A binder for this site on a TfoX/Sxy family protein from Actinomadura faces a problem of mixed chemistry. The target's strands and loops present greasy methionine, leucine and aromatic side chains right beside small polar residues and positively charged lysines and arginine. The binder has to cover the greasy parts without leaving the polar ones short of partners.

The target sequence: MPGNPTAQELFDELAAEQLTRPDVTVGKMLQSDSLQLNGKSFAFVSKERLFLKVPAARVDELVGKGEGENCVLGGRRMREWVVVPATGTPEDRTRWRALLAESAAFIAALTDPTRKAH

The starting design, a 72-residue helical minibinder: PSIREEIIEIYRDLQRIIRRAKRGEITREEFRRELERLYRRFYRLLERGPDDDSLVILYALLQRAEFKYVNN

Here is the predicted structure of the unmutated complex.
């Protein structure tokens, strides 16, 4: 098969894999899907870049290796968000699949202890 | 209003101007001005020091809208 998928096409494919989990859902924002787990958004694509919520130490690790960029809003760094540009190579699929699974697991752990709100 | 309520209001207003732009009801310059107002509300919200993850999504949506309807 010729060519690699666009970032959005790759995300849509990998999101479909995540949606087989009963606790994962989709939210729509400006024609882009946003994956949610227990109502909390954890992954989406914007402008050929994957945005993921992961532990802060993992963000630092990815950025330090040159595999991701910090998520910065008006000068404020979001410590548990990493931005991963598509490289346009087949390695994107393996890398993004693993990162999506990491993000989903992180959010599952965060939302499971929501019992501490009782 | 709460942080979450303001995020939702900015998001709702963004969707409204996008729909108007898709329908040809406002010009590129009018969209740019409306988007600038939304950015100002967003930055004022950030000054309150919130920790709501929806801020990431909202900012990305503002930037995407700018790319699509102002700069393209």
């Amino acid at each position: 098969m010729p060519g690699n998928p666009t970032a959005q096409e790759l995300f849509d494919e990998l999101a479909a894999e995540q949606l087989t989990r009963p606790d994962v859902t989709v939210g729509k924002m400006l024609q882009s899907d946003s994956l949610q787990l227990n109502g909390k958004s954890f992954a989406f694509v914007s402008k050929e870049r994957l945005f993921l919520k992961v532990p802060a130490a993992r963000v630092d690790e990815l950025v330090g290796k040159g595999e991701g960029e910090n998520c910065v809003l008006g000068g404020r760094r979001m410590r548990e968000w990493v931005v991963v540009p598509a490289t346009g190579t087949p390695e994107d699929r393996t890398r993004w699949r693993a990162l999506l699974a990491e993000s989903a697991a992180f959010i599952a752990a965060l939302t499971d202890p929501t019992r501490k709100a009782h | 209003p709460s942080i979450r309520e303001e995020i939702i209001e900015i998001y709702r207003d963004l969707q409204r101007i996008i729909r108007r732009a898709k329908r040809g009801e406002i010009t590129r310059e009018e969209f740019r001005r409306e988007l600038e107002r939304l950015y100002r509300r967003f930055y004022r919200l950030l000054e309150r020091g919130p920790d709501d993850d929806s801020l990431v999504i909202l900012y990305a949506l503002l930037q995407r809208a700018e790319f699509k309807y102002v700069n393209n």

All structures and effects described here were computed by structure prediction, and none was measured.

At the start, the binder's third helix made most of the contacts. Its V56 sat among the target's F44, F51, C71, M78 and W81, while its D53 met the target's lysines. From the second helix, binder F42, Y43 and L46 leaned on the target loop carrying L73 and G74. A script chose the changes, applying each set to the running best.

## Variant 1: positions 18 and 22

The binder's first helix took I to V at position 18 and K to A at position 22. Neither old residue had a steady contact with the target. The variant was predicted to keep about the affinity of the starting design, which remained the running best.

V18 rested against target L30, and A22 made no lasting contact. A backbone hydrogen bond to target R76 moved from binder P50 to G49, and binder D52 gained a salt bridge to that arginine, with no clear net benefit.

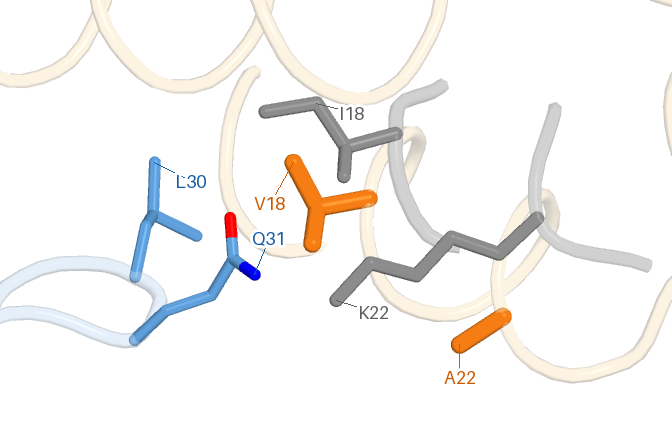
I to V at position 18 and K to A at position 22 with target L30 and Q31, showing old side chains in gray, new ones in orange and target residues in blue. In every panel, a dashed line is a polar contact in that particular model; the description keeps to bonds found in a majority of the models.

## Variant 2: position 55

Consider L to E at position 55, where the third-helix leucine only grazed target L73. This tended to leave predicted binding alone, and it was not kept.

The glutamate brushed target L73, R76 and M78 without forming a salt bridge. Binder D53 meanwhile traded its bonds to target K53 and W81 for hydrogen bonds to S41. Position 55 probably lay too near the rim for this swap to matter much.

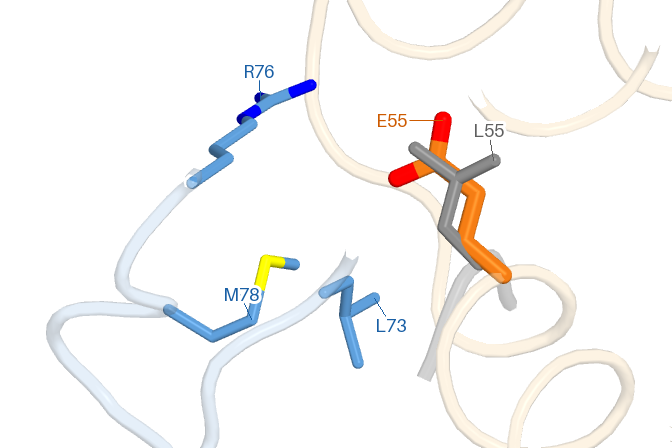
L to E at position 55, with target L73, R76 and M78.

## Variant 3: positions 53, 60 and 65

The third helix received D to F at position 53, A to H at position 60 and A to M at position 65. Binder D53 had formed salt bridges with target K40 and K53 and a hydrogen bond with W81. A60 had sat against target F44, and A65 had no steady partner. The trio was expected to weaken the complex and was dropped.

The model could not place this binder reliably. Phenylalanine cannot pair with lysine as aspartate does, and histidine may have crowded F44, but neither explanation was tested alone.

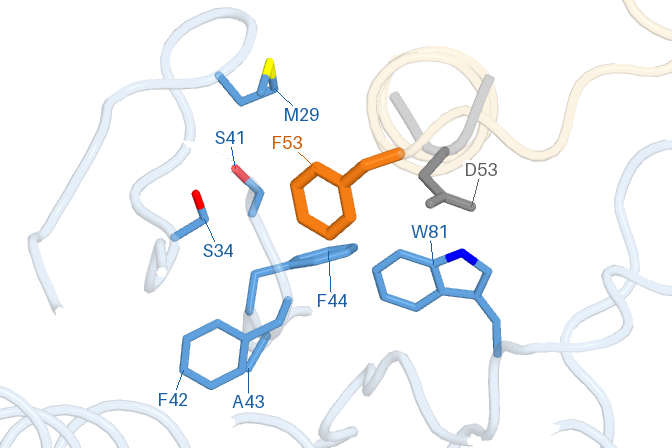
D to F at position 53, with target residues including M29, S41, F44 and W81.

## Variant 4: positions 15 and 59

Q to T at position 15 altered a first-helix residue with no steady target contact, and Y to R at position 59 replaced a third-helix tyrosine lying against target L73. Computed against the running best, the outcome was strongly negative for binding, so the starting design stayed.

Again there was no trustworthy pose to inspect. A charged side chain may be a poor substitute for a ring beside leucine, although position 15 could also have contributed.

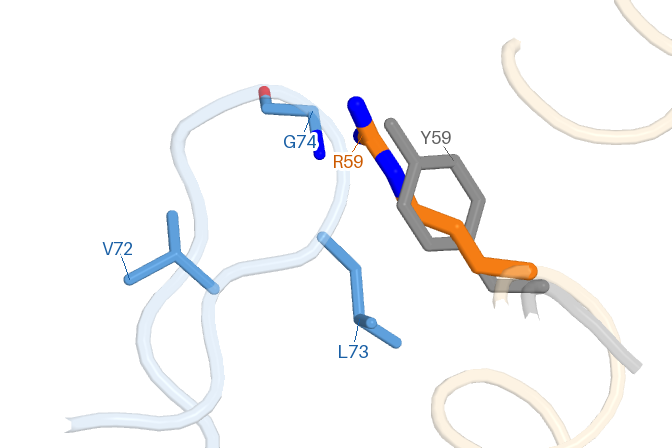
Y to R at position 59, with the variant laid onto the earlier design's pose beside target V72, L73 and G74.

## Variant 5: positions 57 and 59

This variant combined I to F at position 57 with Y to H at position 59. The isoleucine had touched target M29 and F44, and the tyrosine L73. It was predicted to gain affinity and became the running best.

Binder F57 kept the isoleucine's partners and also reached target S34, S41 and W81, while H59 stayed on L73. The broader ring at 57 plausibly covered the strand surface more fully, though the gain belonged to the pair.

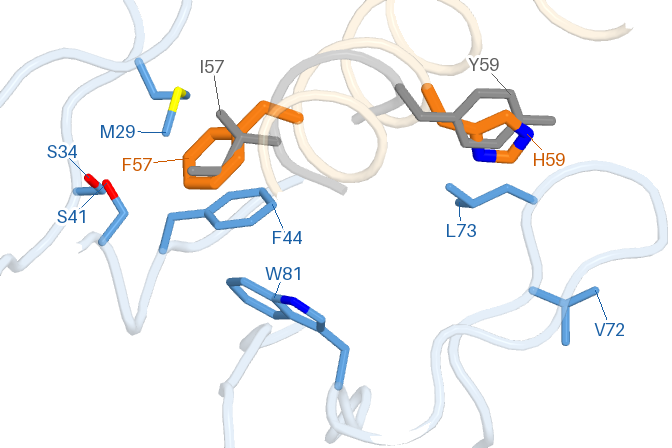
I to F at position 57 and Y to H at position 59, with target residues including M29, F44, L73 and W81.

## Variant 6: position 8

Next came I to K at position 8, a first-helix site with no regular contact with the target. Modelled binding hardly moved, and the change was left behind.

The lysine found no partner either, so its charge probably had little to act on.

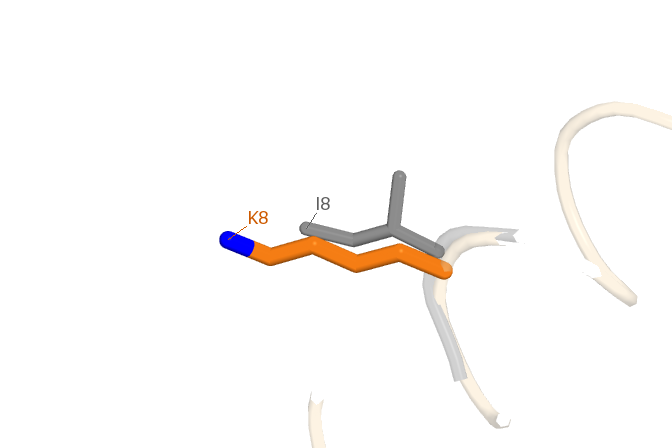
I to K at position 8, with no target residue close enough to draw.

## Variant 7: positions 53 and 67

D to E at position 53 came with F to L at position 67. In the running best, the aspartate bonded to target K53 and W81, and the phenylalanine, farther along the third helix, lay against K47. These changes were expected to weaken the complex greatly and were discarded.

Binder E53 still touched W81 but lost the salt bridge and hydrogen bond, and L67 scarcely reached K47. Binder F57 also slipped off target S41 and W81. Glutamate's extra carbon may have misplaced the charge, with the smaller residue at 67 possibly adding to the loss.

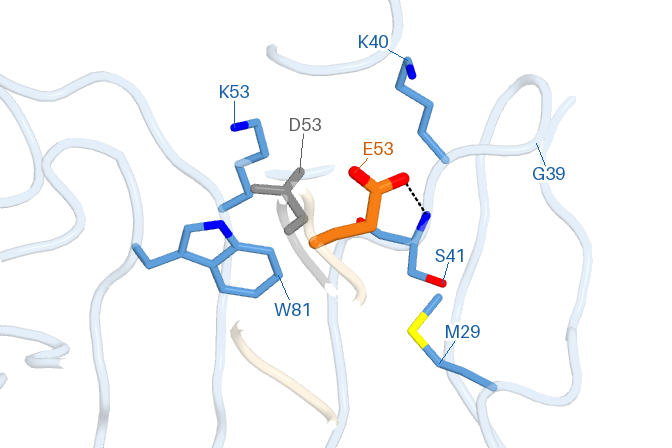
D to E at position 53, with target residues including K40, K53 and W81.

## Variant 8: positions 51, 57 and 64

The changes were D to Q at position 51, F to W at position 57 and R to T at position 64. Binder D51, in the loop before the third helix, had skimmed target R76. F57 had spanned the strand surface from M29 to W81, and R64 had lightly touched S46 and K47. The computed result was sharply negative for binding, and the running best held.

Q51 met target M78 and T64 hydrogen-bonded to S46, but W57 lost the contact with W81. Binder I7 also left target L30, and P50 lost its bond to R76. Tryptophan may have been too bulky to sit as phenylalanine had, though it was not tested alone.

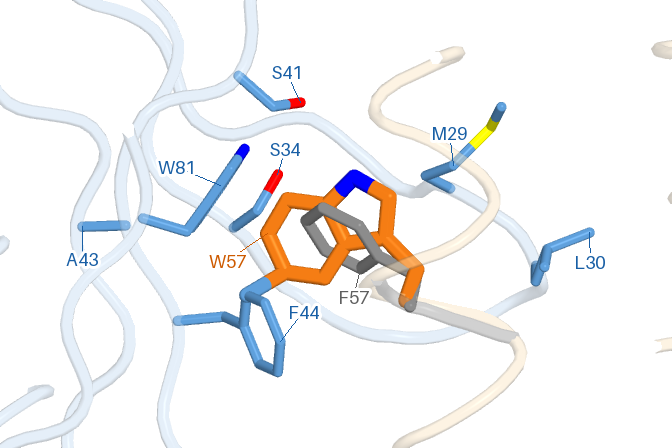
F to W at position 57, with target residues including M29, S41, F44 and W81.

## Variant 9: positions 55 and 64

L to R at position 55 was paired with R to H at position 64. Both old residues had only glancing contacts, the leucine with target L73 and R76 and the arginine with S46 and K47. The variant was predicted to lose affinity and was set aside.

H64 settled against K47, but binder R55 sat close to target R76, and P50's backbone bond to R76 disappeared. Repulsion between the arginines is a reasonable guess, given that glutamate had been tolerated at 55.

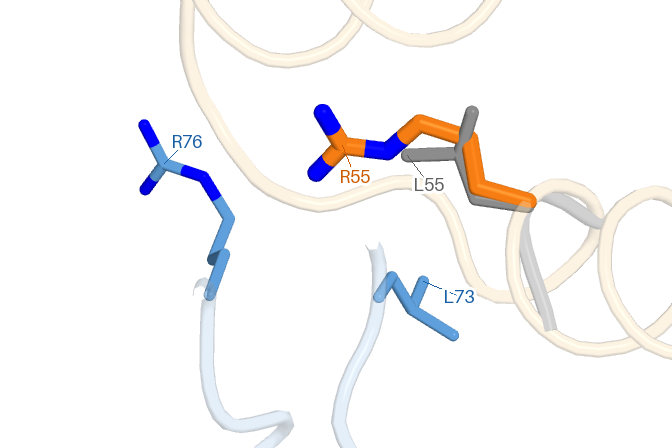
L to R at position 55, with target L73 and R76.

## Variant 10: position 51

Take D to L at position 51, the loop residue that had just brushed target R76. Predicted binding stayed about level, and the running best was unchanged.

The leucine nestled against target R76 and M78, while binder P50 lost its backbone bond to R76. The gain and loss may have roughly cancelled.

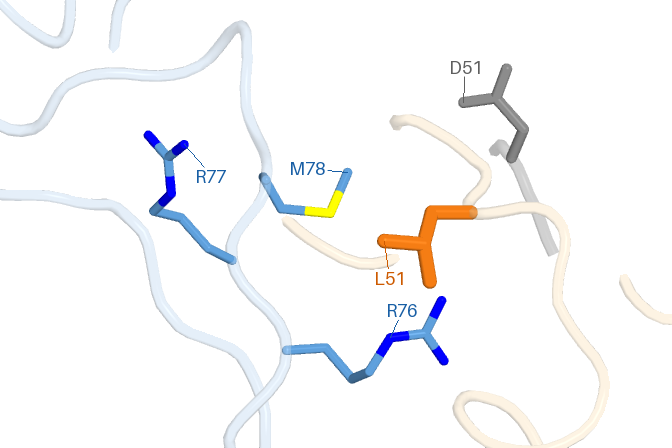
D to L at position 51, with target R76, R77 and M78.

## Variant 11: positions 55, 58 and 67

The third helix took L to Q at position 55, L to Y at position 58 and F to M at position 67. The old residues had, respectively, grazed target L73 and R76, rested on L30 and rested on K47. The complex was expected to be much weaker, and none of these changes was kept.

Q55 stayed peripheral and M67 still touched K47, but Y58 moved to target M29. The first helix rearranged its contacts too, with binder L14 and I18 meeting L30 in place of I7. The bulky tyrosine may have disturbed the fit around that loop, but the contacts did not single out a cause.

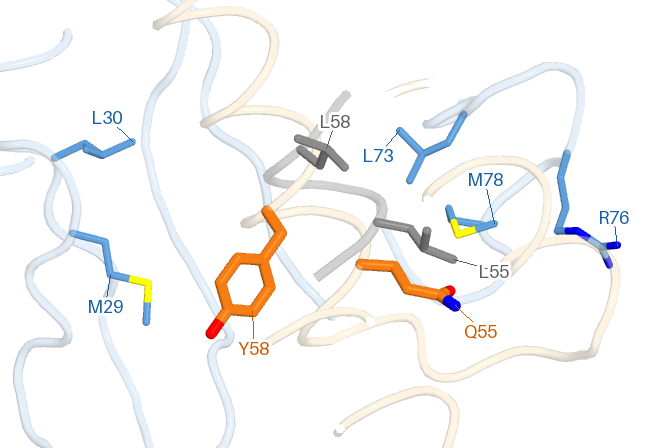
L to Q at position 55 and L to Y at position 58, with target M29, L30, L73, R76 and M78.

## Variant 12: position 54

S to M at position 54 replaced a small polar residue in the third helix that touched target M29. Compared with the running best, the computed effect on binding was positive, and M54 was carried forward.

The methionine lay against both M29 and L30, and binder R64 now rested on target K47. As the only change, it could take the credit, most likely because a long, flexible, nonpolar chain covered these greasy residues better than serine.

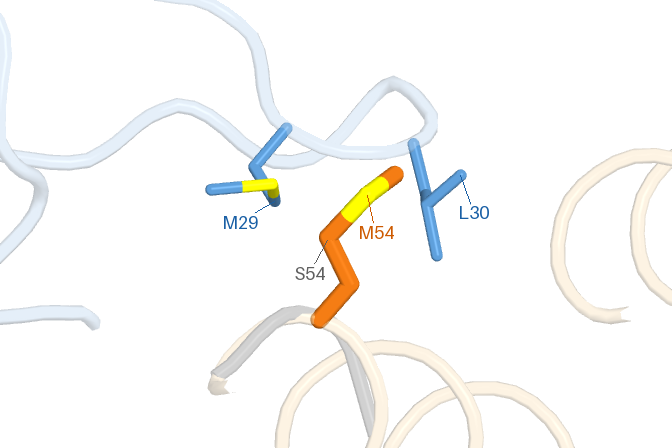
S to M at position 54, with target M29 and L30.

## Variant 13: positions 53 and 59

D to E at position 53 was combined with H to R at position 59. The aspartate had bonded to target K40, K53 and W81, and the histidine had leaned on L73. The variant was predicted to lose a great deal of affinity and was dropped.

E53 kept the salt bridges but lost the hydrogen bond to W81, and binder F57 lost touch with W81 too. R59 stayed on L73 and bonded to the backbone of target V72, while the binder gained bonds to R76. Those additions evidently did not compensate. The disruption at W81 recurred in both glutamate variants, which suggests that side-chain length mattered at 53, though arginine at 59 was also a repeat suspect.

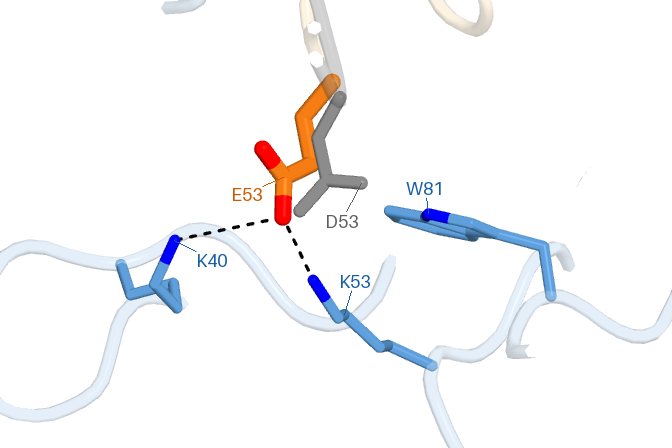
D to E at position 53, with target K40, K53 and W81.

## Variant 14: positions 11, 61 and 64

Consider Y to H at position 11, L to K at position 61 and R to A at position 64. The first-helix tyrosine had touched target L30 and Q31, the leucine L30, and the arginine K47. Together the changes improved predicted binding, giving a new running best.

Binder H11 and K61 kept the old contacts, and each hydrogen-bonded to the backbone of L30. K61 also bonded to target S32, and A64 still touched K47. The new donors probably satisfied the loop's polar groups while still covering its leucine, and removing a positive charge near K47 may have helped.

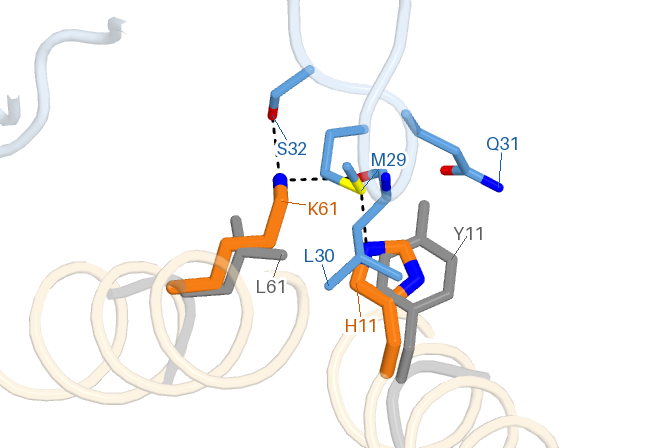
Y to H at position 11 and L to K at position 61, with target M29, L30, Q31 and S32.

## Variant 15: positions 11, 50 and 57

This set was H to V at position 11, P to D at position 50 and F to A at position 57. The histidine had bonded to the backbone of target L30, the loop proline's backbone to R76, and the phenylalanine had covered the strand surface. The set was expected to weaken the complex severely and was not adopted.

D50 preserved the bond to R76. V11 lost its hydrogen bond and its contact with target Q31, and A57 no longer reached S34, S41 or W81. Binder L58 also came off L30. Shrinking the side chains at 11 and 57 likely left the interface underfilled.

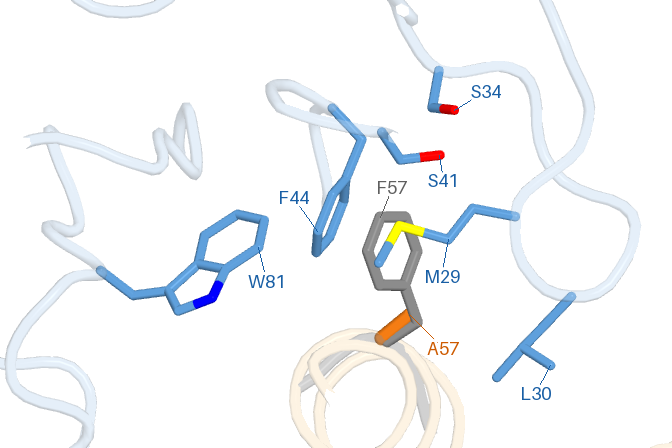
F to A at position 57, with target residues including M29, S41, F44 and W81.

## Variant 16: position 39

Y to F at position 39 removed a hydroxyl from a second-helix residue with no steady hold on the target. The computed outcome was essentially flat for binding, so the tyrosine stayed.

Phenylalanine made no lasting contact either, consistent with a position outside the interface.

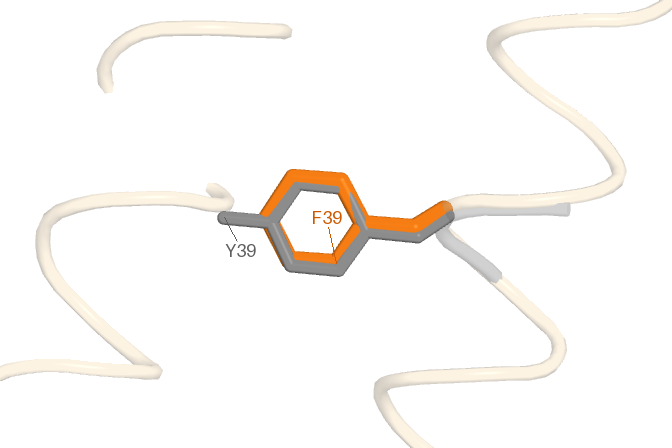
Y to F at position 39, with no target residue near enough to show.

## Variant 17: positions 54 and 61

M to Y at position 54 came with K to L at position 61. The methionine had covered target M29 and L30, and the lysine had bonded to S32 and the L30 backbone. The variant was predicted to lose affinity and was not kept.

Y54 touched the same residues as methionine. L61 lay against L30 and Q31 but could not replace lysine's hydrogen bonds, and a new bond from binder H11 to target Q31 apparently did not make up for them. That fits a useful role for K61, although the stiffer tyrosine could share the blame.

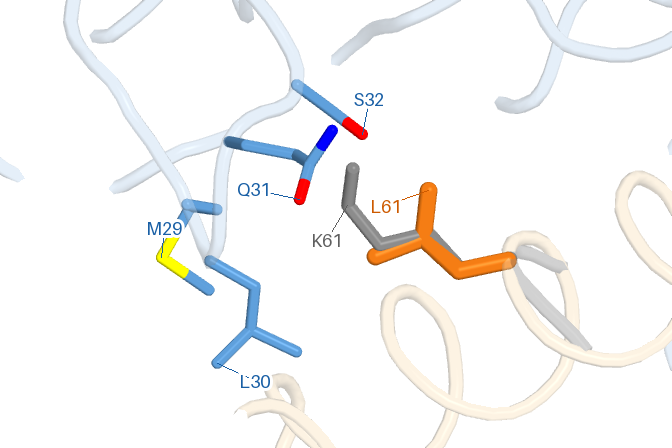
K to L at position 61, with target M29, L30, Q31 and S32.

## The resulting design and its lessons

The best design overall was variant 14, carrying H11, M54, F57, H59, K61 and A64. It was predicted to bind far better than the start, with a confidently modelled interface.

Its sequence: PSIREEIIEIHRDLQRIIRRAKRGEITREEFRRELERLYRRFYRLLERGPDDDMLVFLHAKLQAAEFKYVNN

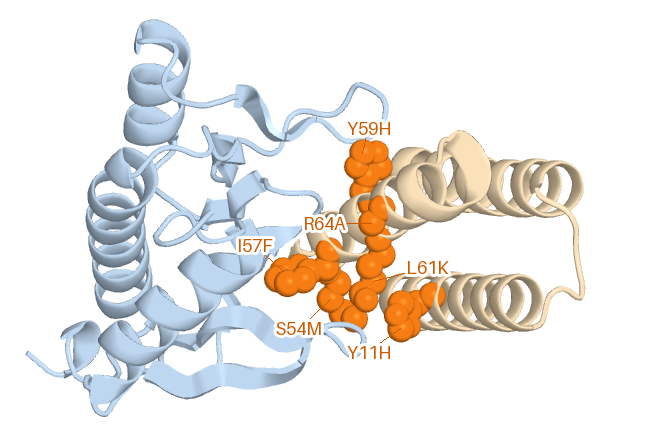
The final complex, with the target in pale blue, the binder in pale orange and side chains that differ from the start as orange spheres.

The predictions favored a nonpolar center on the binder's third helix: phenylalanine at 57 reaching from target M29 to W81, and methionine at 54 over M29 and L30. Only the methionine's benefit was shown in isolation. Binder V56, never varied, occupied the neighboring greasy patch, with a small A60 against target F44. Binder F42, L46 and H59 covered target L73, and L58 rested on L30.

Around that center, the predictions favored well-placed polar groups: a short aspartate at 53 for target K40, K53 and W81, and hydrogen-bond donors at 11 and 61 for the L30 loop. At target K47, the best design offered alanine at 64 and phenylalanine at 67. Individual changes at 8, 39 and 51 made little difference.

The changes to avoid, all judged from combinations, were replacing D53 even with glutamate, putting tryptophan or alanine at 57, and placing arginine at 55 or 59. Tyrosine at 58, the loss of the ring at 67 and nonpolar replacements for H11 or K61 also appeared only in variants with weaker predicted binding.